# Minibinder mutations against a putative RNA cyclase homolog

The target is a putative RNA cyclase homolog from Digenea.

Target sequence: MVSSLLLEGHGNFRVKIALSLVSCKRLVLKHIRHKDNRPGVDDAEVCLLRLVDKISNGTVININDTGTIVTVFPGTLVGGDFSFECSNTRGIGYYVEFLLMIAPFCKTPIEATLIGVSNTLHDPSIDMIVQSWLPIYRSVVGLGASASTKIDIRKRGVYPRWWW

Starting binder sequence: MSERKRKFFKENGPFLAYMLSQLAEVKKEVKDNGEDEEVLEILELLKKILLEYAAGFGDDDDDDDDDDEFFEALEEAFDEFID

In silico complex, binder last:
């Protein structure tokens, strides 16, 4: 029997999506900014949902016309090698924190090249991610010693190679 | 507390506390909805994964009580959002 998670609001969006994927439970997320002047999921949240398609197989995501209801039918977390253009409304750190949370549950390592802006007020800076989170992530998750999850961070239209 | 861990806490503490608070808020919402224990266990697993990321940065083979105190403080901050 398929059990479902029924949650509300835009708060903690990344955690709610991750919970659905890791638990393999259908998520119905409703009342997303439903009383706001601009209701529904924002650009970064839509972008995060597209990232889910890159790291999973068989996941189906439905968004209603106003963006106020998101339904996730989780598939299997696979990981893999891909390039992804992040929305510019949040920093790349927004997406990296999500990937770090789910990567241990993926069947294969994540080898992502993320393209977007590096610093925003509310997101970790690229320097902090490169100097702090990625080395810690490799230490913990890359216990297989391969450090097999790679996240390559690039500004739009530029491909710096020094952080990997 | 080592200088390396003090610097880590100053630079990463607010973001780690923020992610842990998000997990705690979701755990409360899940409890309020009457969801089963399997979902709550997965939320605890995600909490432990985030704490292991923090531990991995400062982990040494010869770690002393200062390291244990640091991680106890992080877990206490997380537990404050359960109630």
């Amino acid at each position: 029997m398929v059990s479902s998670l029924l949650l509300e609001g835009h708060g903690n969006f990344r955690v709610k999506i991750a919970l659905s994927l890791v638990s393999c439970k259908r998520l119905v997320l409703k009342h997303i900014r439903h009383k706001d002047n601009r209701p529904g999921v924002d650009d970064a949240e839509v972008c995060l949902l597209r990232l889910v398609d890159k790291i999973s197989n068989g996941t189906v995501i439905n968004i209603n016309d106003t963006g106020t209801i998101v339904t996730v039918f989780p598939g299997t977390l696979v990981g893999g090698d891909f390039s992804f253009e992040c929305s510019n409304t949040r920093g790349i750190g927004y997406y990296v924190e999500f990937l770090l949370m789910i990567a241990p549950f993926c069947k294969t390592p994540i080898e992502a090249t993320l393209i977007g802006v590096s610093n925003t007020l509310h997101d970790p800076s690229i320097d902090m991610i490169v100097q702090s989170w990625l080395p810690i992530y490799r230490s913990v998750v890359g216990l297989g010693a391969s450090a097999s999850t790679k996240i390559d961070i690039r500004k739009r239209g530029v491909y710096p190679r020094w952080w990997w | 507390m080592s200088e390396r861990k003090r610097k880590f806490f100053k630079e990463n503490g607010p973001f780690l506390a923020y992610m842990l608070s998000q997990l705690a808020e979701v755990k409360k919402e899940v409890k309020d909805n009457g969801e089963d224990e399997e979902v709550l266990e997965i939320l605890e697993l995600l909490k432990k994964i985030l704490l292991e990321y923090a531990a991995g940065f400062g982990d040494d083979d010869d770690d002393d009580d200062d390291d244990d105190e640091f991680f106890e403080a992080l877990e206490e901050a997380f537990d404050e959002f359960i109630d």

All structures and effects on binding described here come from computation, not experiment.

Mutant 1. Predicted binding change for Phe8Glu+Tyr18Arg in the starting binder: an increase. Binder Phe8, in helix 1, rests on target Ile136, whereas Glu8 only grazes target Ser132. Position 18 trades a marginal contact with target Arg14 for one with His122. These contacts do not explain the gain. Both mutations carry forward into the incumbent, the best design so far.

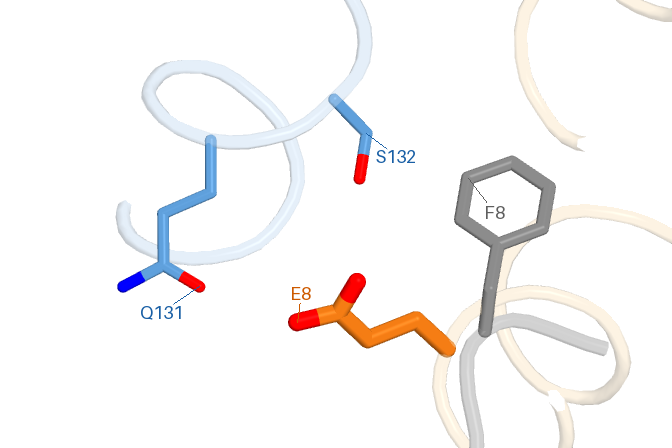
Phe8Glu near target Gln131 and Ser132, with the old binder laid onto the new pose (old side chain gray, new one orange, target residues blue). Throughout, dashed lines are the polar contacts of just the one model drawn; the description keeps to bonds found in a majority of the models.

Mutant 2. Val39Lys+Ile42Val+Leu45Phe is predicted to strongly disfavor complex formation. In the incumbent's helix 2, Val39 sits against target Leu5, Leu19 and Lys25, Ile42 against target Leu19, Val22 and Ser23, and Leu45 against target Phe105. The mutant cannot be placed reliably. A lysine facing two leucines and another positive charge is a plausible cause, though it is not tested alone.

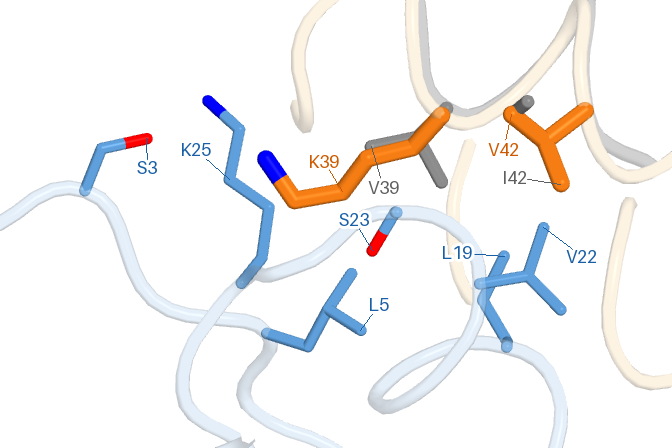
Val39Lys and Ile42Val with target Leu5, Leu19, Val22, Ser23 and Lys25.

Mutant 3. Lys5Arg+Leu46Met in the binder: predicted to be on par with the incumbent, which stays. Position 5, in helix 1, has no stable target contact with either side chain. In helix 2, Met46 meets target Phe105 as leucine does, consistent with a conservative hydrophobic exchange. Binder Tyr53 loses its contact with target Ile136.

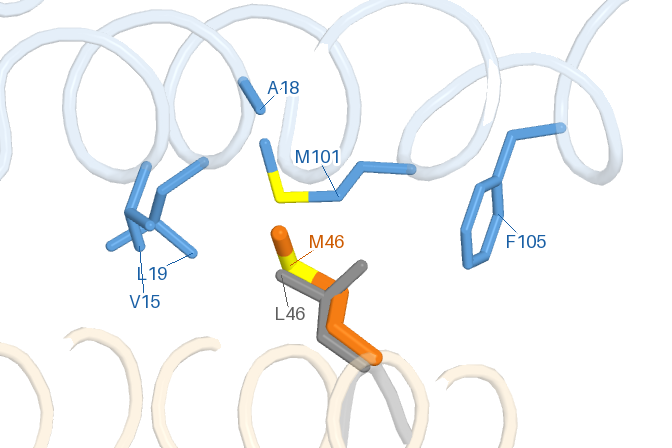
Leu46Met with target Ala18, Leu19, Met101 and Phe105.

Mutant 4. Computed binding change for Gln22Thr+Glu29His+Glu35Thr: a large decrease. In the incumbent's helix 1, Gln22 touches target Asn12, while Glu29 lies against target Leu7, hydrogen-bonds to the target Glu8 backbone and forms a salt bridge with target Lys16. Binder Glu35, in the following loop, touches target Leu5. No dependable binding mode emerges for the mutant, possibly because histidine cannot replace the Glu29 carboxylate.

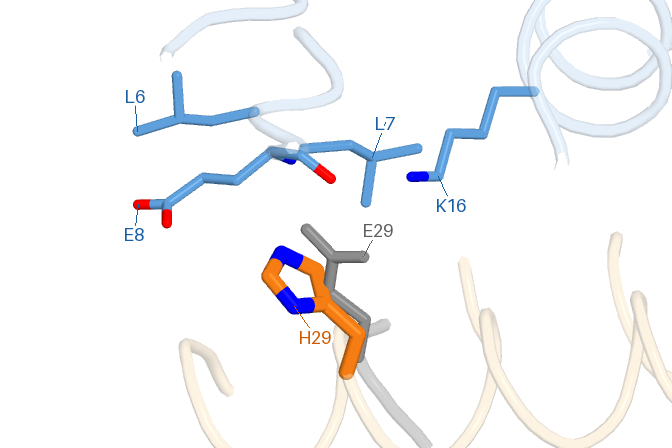
Glu29His with target Leu6, Leu7, Glu8 and Lys16.

Mutant 5. Glu29Arg+Leu45Tyr+Tyr53Phe is expected to weigh heavily against complex formation. Its placement is uncertain, so only the old contacts offer clues. Binder Arg29 would face the like charge of target Lys16, and Tyr45 would add bulk against target Phe105. Binder Tyr53, in helix 2, nestles among target Leu100, Trp133, Ile136, Tyr137 and Val140 in the starting design, and phenylalanine lacks the hydroxyl for its hydrogen bond to the Leu100 backbone. Any of these changes could contribute.

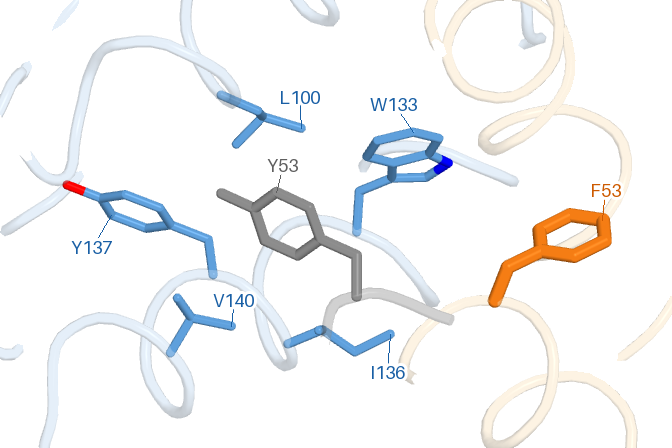
Tyr53Phe, laid onto the earlier design's pose, with target Leu100, Trp133, Ile136, Tyr137 and Val140.

Mutant 6. Glu29Trp+Asn33Val gives a far poorer predicted binder than the incumbent, with no trustworthy pose. Tryptophan cannot keep the salt bridge to target Lys16, and valine lacks the polar side chain of binder loop residue Asn33, which hydrogen-bonds to the target Leu6 backbone. Three sharp losses now share the removal of Glu29, which suggests that it matters without isolating its effect.

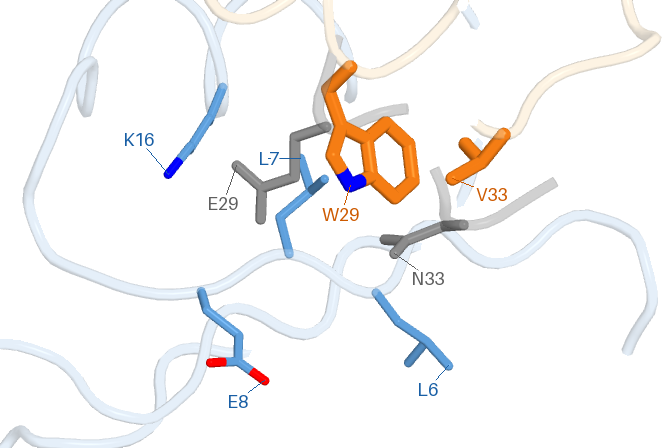
Glu29Trp and Asn33Val, laid onto the earlier design's pose, with target Leu6, Leu7, Glu8 and Lys16.

Mutant 7. Modelled binding change for Ile42Val+Leu46Met+Ile49Val: an increase. Both helix 2 valines keep the isoleucines' partners, target Leu19, Val22 and Ser23 for position 42 and target Pro104 and Phe105 for position 49. Binder Met46 now reaches target Ala18, Leu19 and Met101 as well as Phe105. It gains no such reach in mutant 3, so smaller neighbors may help it settle into this hydrophobic patch. This mutant becomes the incumbent.

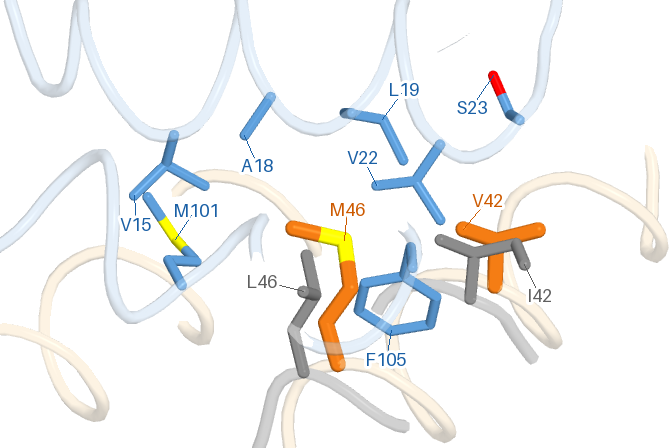
Leu46Met and Ile42Val with target Ala18, Leu19, Val22, Ser23, Met101 and Phe105.

Mutant 8. Phe15Arg+Glu35Asp+Phe57Val is predicted to leave complex formation about the same. Position 15, in helix 1, exchanges packing against target Pro124 and Trp133 for a salt bridge with Glu97 and contact with Ile129. Binder Asp35 lets go of target Leu5, while Val57 retains target Ile136. The pose shifts, and binder Arg18 loses both its own bridge to Glu97 and its proximity to target Arg14, so gains and losses may cancel. The incumbent stays.

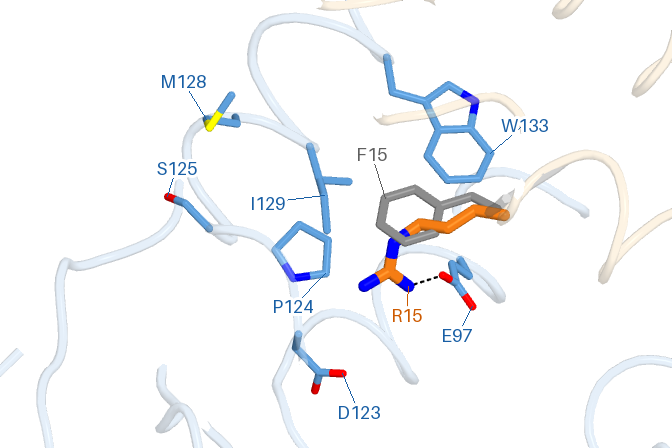
Phe15Arg with target Glu97, Pro124, Ile129 and Trp133.

Mutant 9. Phe15Met+Gln22Val in the binder: expected to bind more poorly than the incumbent. In helix 1, Met15 keeps target Pro124 and Trp133 and adds Glu97, while Val22 keeps target Asn12 and adds Val15. The added contacts do not explain the decline. Losing an aromatic ring beside Trp133, or a polar amide beside Asn12, may be the cost.

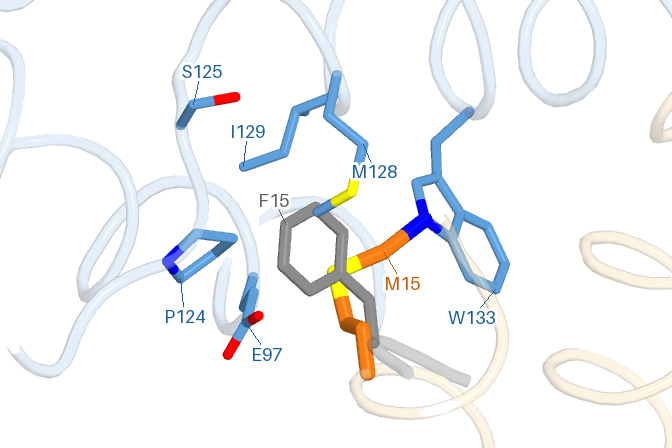
Phe15Met with target Glu97, Pro124 and Trp133.

Mutant 10. Predicted binding change for Arg18Asp+Leu23Ile+Met46Leu: essentially none. Binder Asp18 has no stable contact, giving up both the attraction to target Glu97 and the likely repulsion from target Arg14. Binder Ile23 keeps target Val15, and Leu46 keeps target Met101 and Phe105 but loses Ala18 and Leu19. The pose shifts and binder Phe15 leaves target Trp133. Methionine's wider reach thus appears dispensable here, and the incumbent stays.

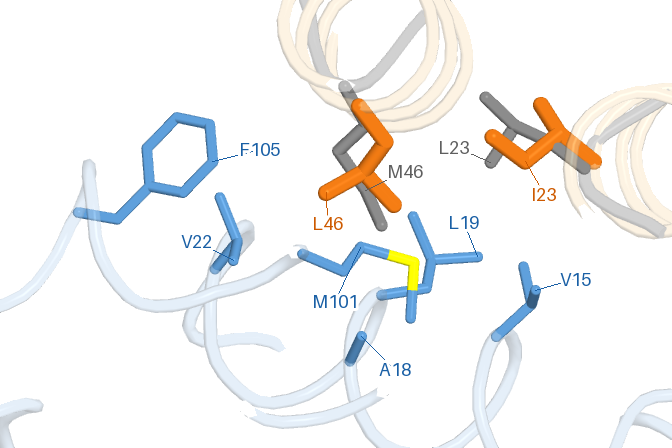
Met46Leu and Leu23Ile with target Val15, Ala18, Leu19, Met101 and Phe105.

Mutant 11. Asn12Ala+Glu35Asn+Val39Ala is computed to favor complex formation. Position 12, in helix 1, swaps a hydrogen bond to target Ser132 for packing against Trp133. Binder Asn35 releases target Leu5, and Ala39 keeps target Leu5 and Leu19 but not Lys25. Binder Asp36 now lies against Leu5 and Lys25, while Asn33 loses its bond to target Leu6 and Met46 loses target Leu19. Smaller side chains may permit a closer fit. All three mutations join the incumbent.

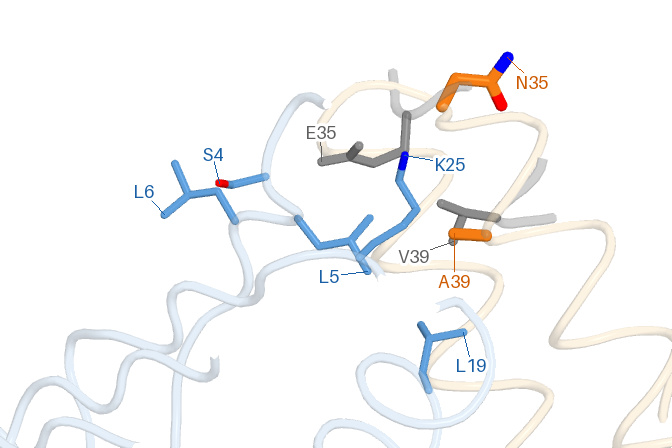
Val39Ala and Glu35Asn with target Leu5, Leu6, Leu19 and Lys25.

Mutant 12. Arg4Lys+Leu23Ile+Ala55Lys gives a binder predicted to match the incumbent, and is not kept. Positions 4 and 55 have no lasting target contact before or after. In helix 1, Ile23 firms up a marginal contact with target Val15. Elsewhere, binder Tyr53 gains target Val140 and binder Phe15 loses target Ile129.

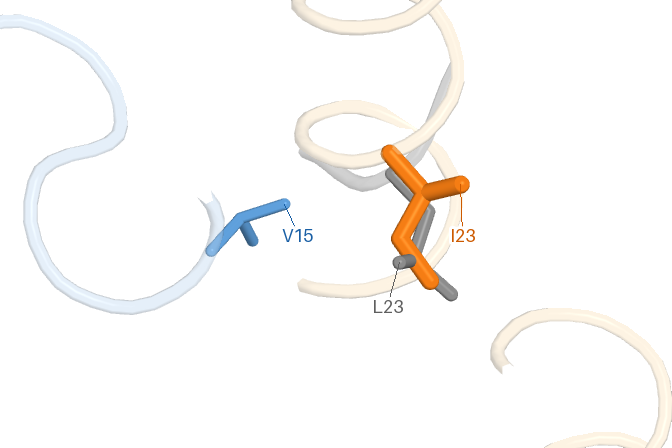
Leu23Ile with target Val15.

Mutant 13. Expected binding change for Gly56Ala+Asp65Glu+Asp66Glu: none to speak of. In helix 2, Gly56 skims target Ile136 and Val140, and alanine's methyl adds only a faint contact with Ser139. The acidic helix 3 positions engage the target in neither form. The incumbent stays.

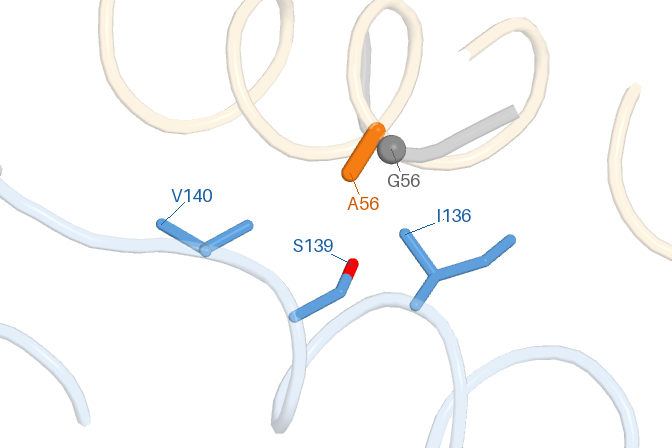
Gly56Ala with target Ile136, Ser139 and Val140.

Mutant 14. Leu40Ile+Gly58Arg leaves modelled complex formation essentially unaffected, and is not kept. Neither helix 2 position holds a target contact before or after, which probably explains the tolerance, although binder Phe15 loses target Ile129.

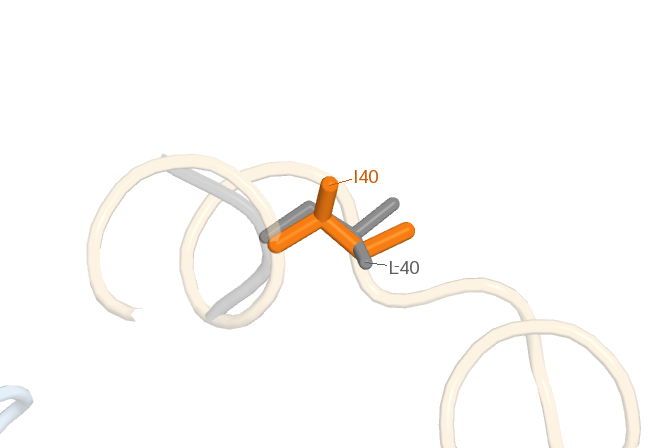
Leu40Ile, with no target residue close enough to be drawn.

Mutant 15. Glu8Phe+Glu11Arg in the binder: predicted to be level with the incumbent, which stays. In helix 1, the restored Phe8 lies against target Trp133 and Ile136, where glutamate has no stable partner. Binder Arg11 gives up the contact of Glu11 with target Met128, and Phe15 loses target Ile129, perhaps offsetting the new hydrophobic packing.

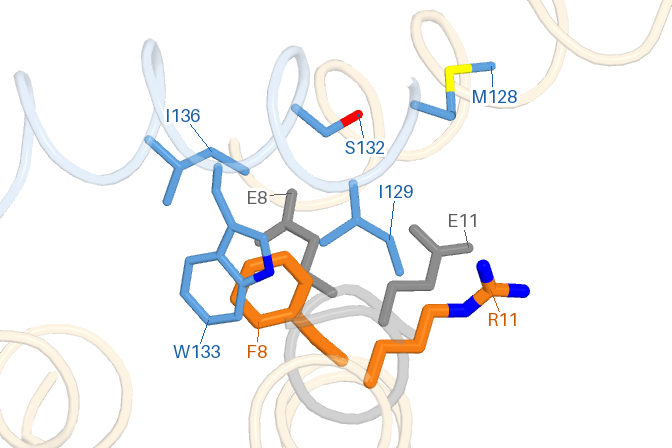
Glu8Phe and Glu11Arg with target Met128, Ile129, Trp133 and Ile136.

Mutant 16. Computed binding change for Leu23Ile+Asp60Ala: essentially none. Binder Ile23 again sits more firmly on target Val15 than leucine does, and loop position 60 remains without a partner. Closer contact with Val15 seems to add little, and the incumbent stays.

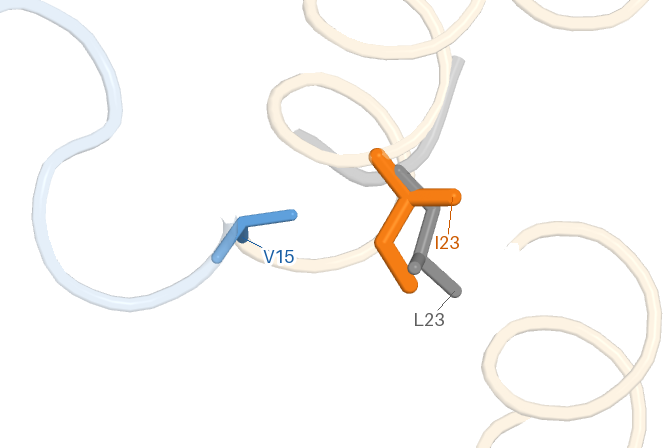
Leu23Ile beside target Val15.

Mutant 17. Lys31Glu+Gly56Ala+Phe81Ile is expected to leave complex formation much as it is, and is not kept. Binder Ala56 rests on target Ile136, which glycine only brushes, but one methyl at this spot may be too little to matter. Positions 31 (helix 1) and 81 (helix 3) have no stable target contact in either form.

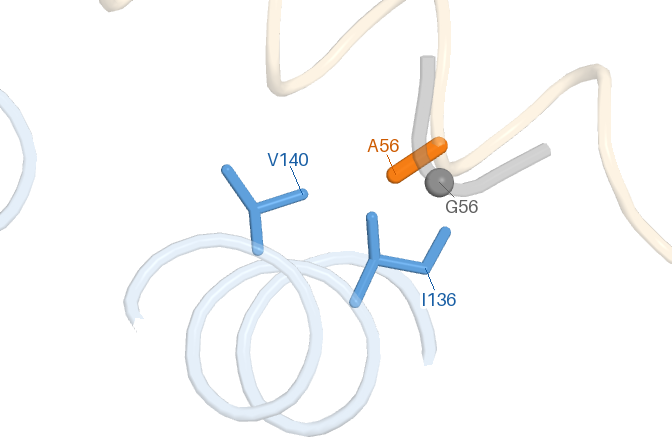
Gly56Ala with target Ile136 and Val140.

The best design overall is mutant 11, predicted to bind far better than the start. It carries Phe8Glu+Asn12Ala+Tyr18Arg+Glu35Asn+Val39Ala+Ile42Val+Leu46Met+Ile49Val.

Final binder sequence: MSERKRKEFKEAGPFLARMLSQLAEVKKEVKDNGNDEEALEVLELMKKVLLEYAAGFGDDDDDDDDDDEFFEALEEAFDEFID

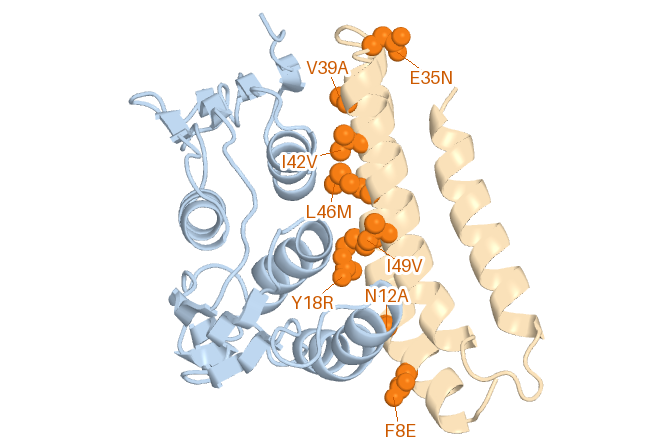
The whole final complex, with the target pale blue, the binder pale orange and side chains that differ from the start as orange spheres.

Against this target, the predictions favor a hydrophobic helix 2 face of modest bulk. Binder Ala39, Val42, Leu43, Leu45, Met46 and Val49 cover the target surface around Leu5, Leu19, Val22, Met101, Pro104 and Phe105, with leucine also tolerated at 46. Binder Tyr53 adds ring packing and a hydrogen bond to the target Leu100 backbone, and joins binder Ala12, Phe15, Leu16 and Phe57 around target Trp133.

The favored designs also pair acids with the target's lysines: binder Glu29 with Lys16, and binder Asp36 and Glu38 with Lys25. Polar binder residues Gln22 and Glu25 meet target Asn12. The main thing to avoid appears to be replacing Glu29, followed by lysine at 39 or a bulky aromatic at 45, though each is seen only alongside other mutations. Mutations away from the interface, or small additions of packing at binder positions 23 and 56, bring no clear predicted gain.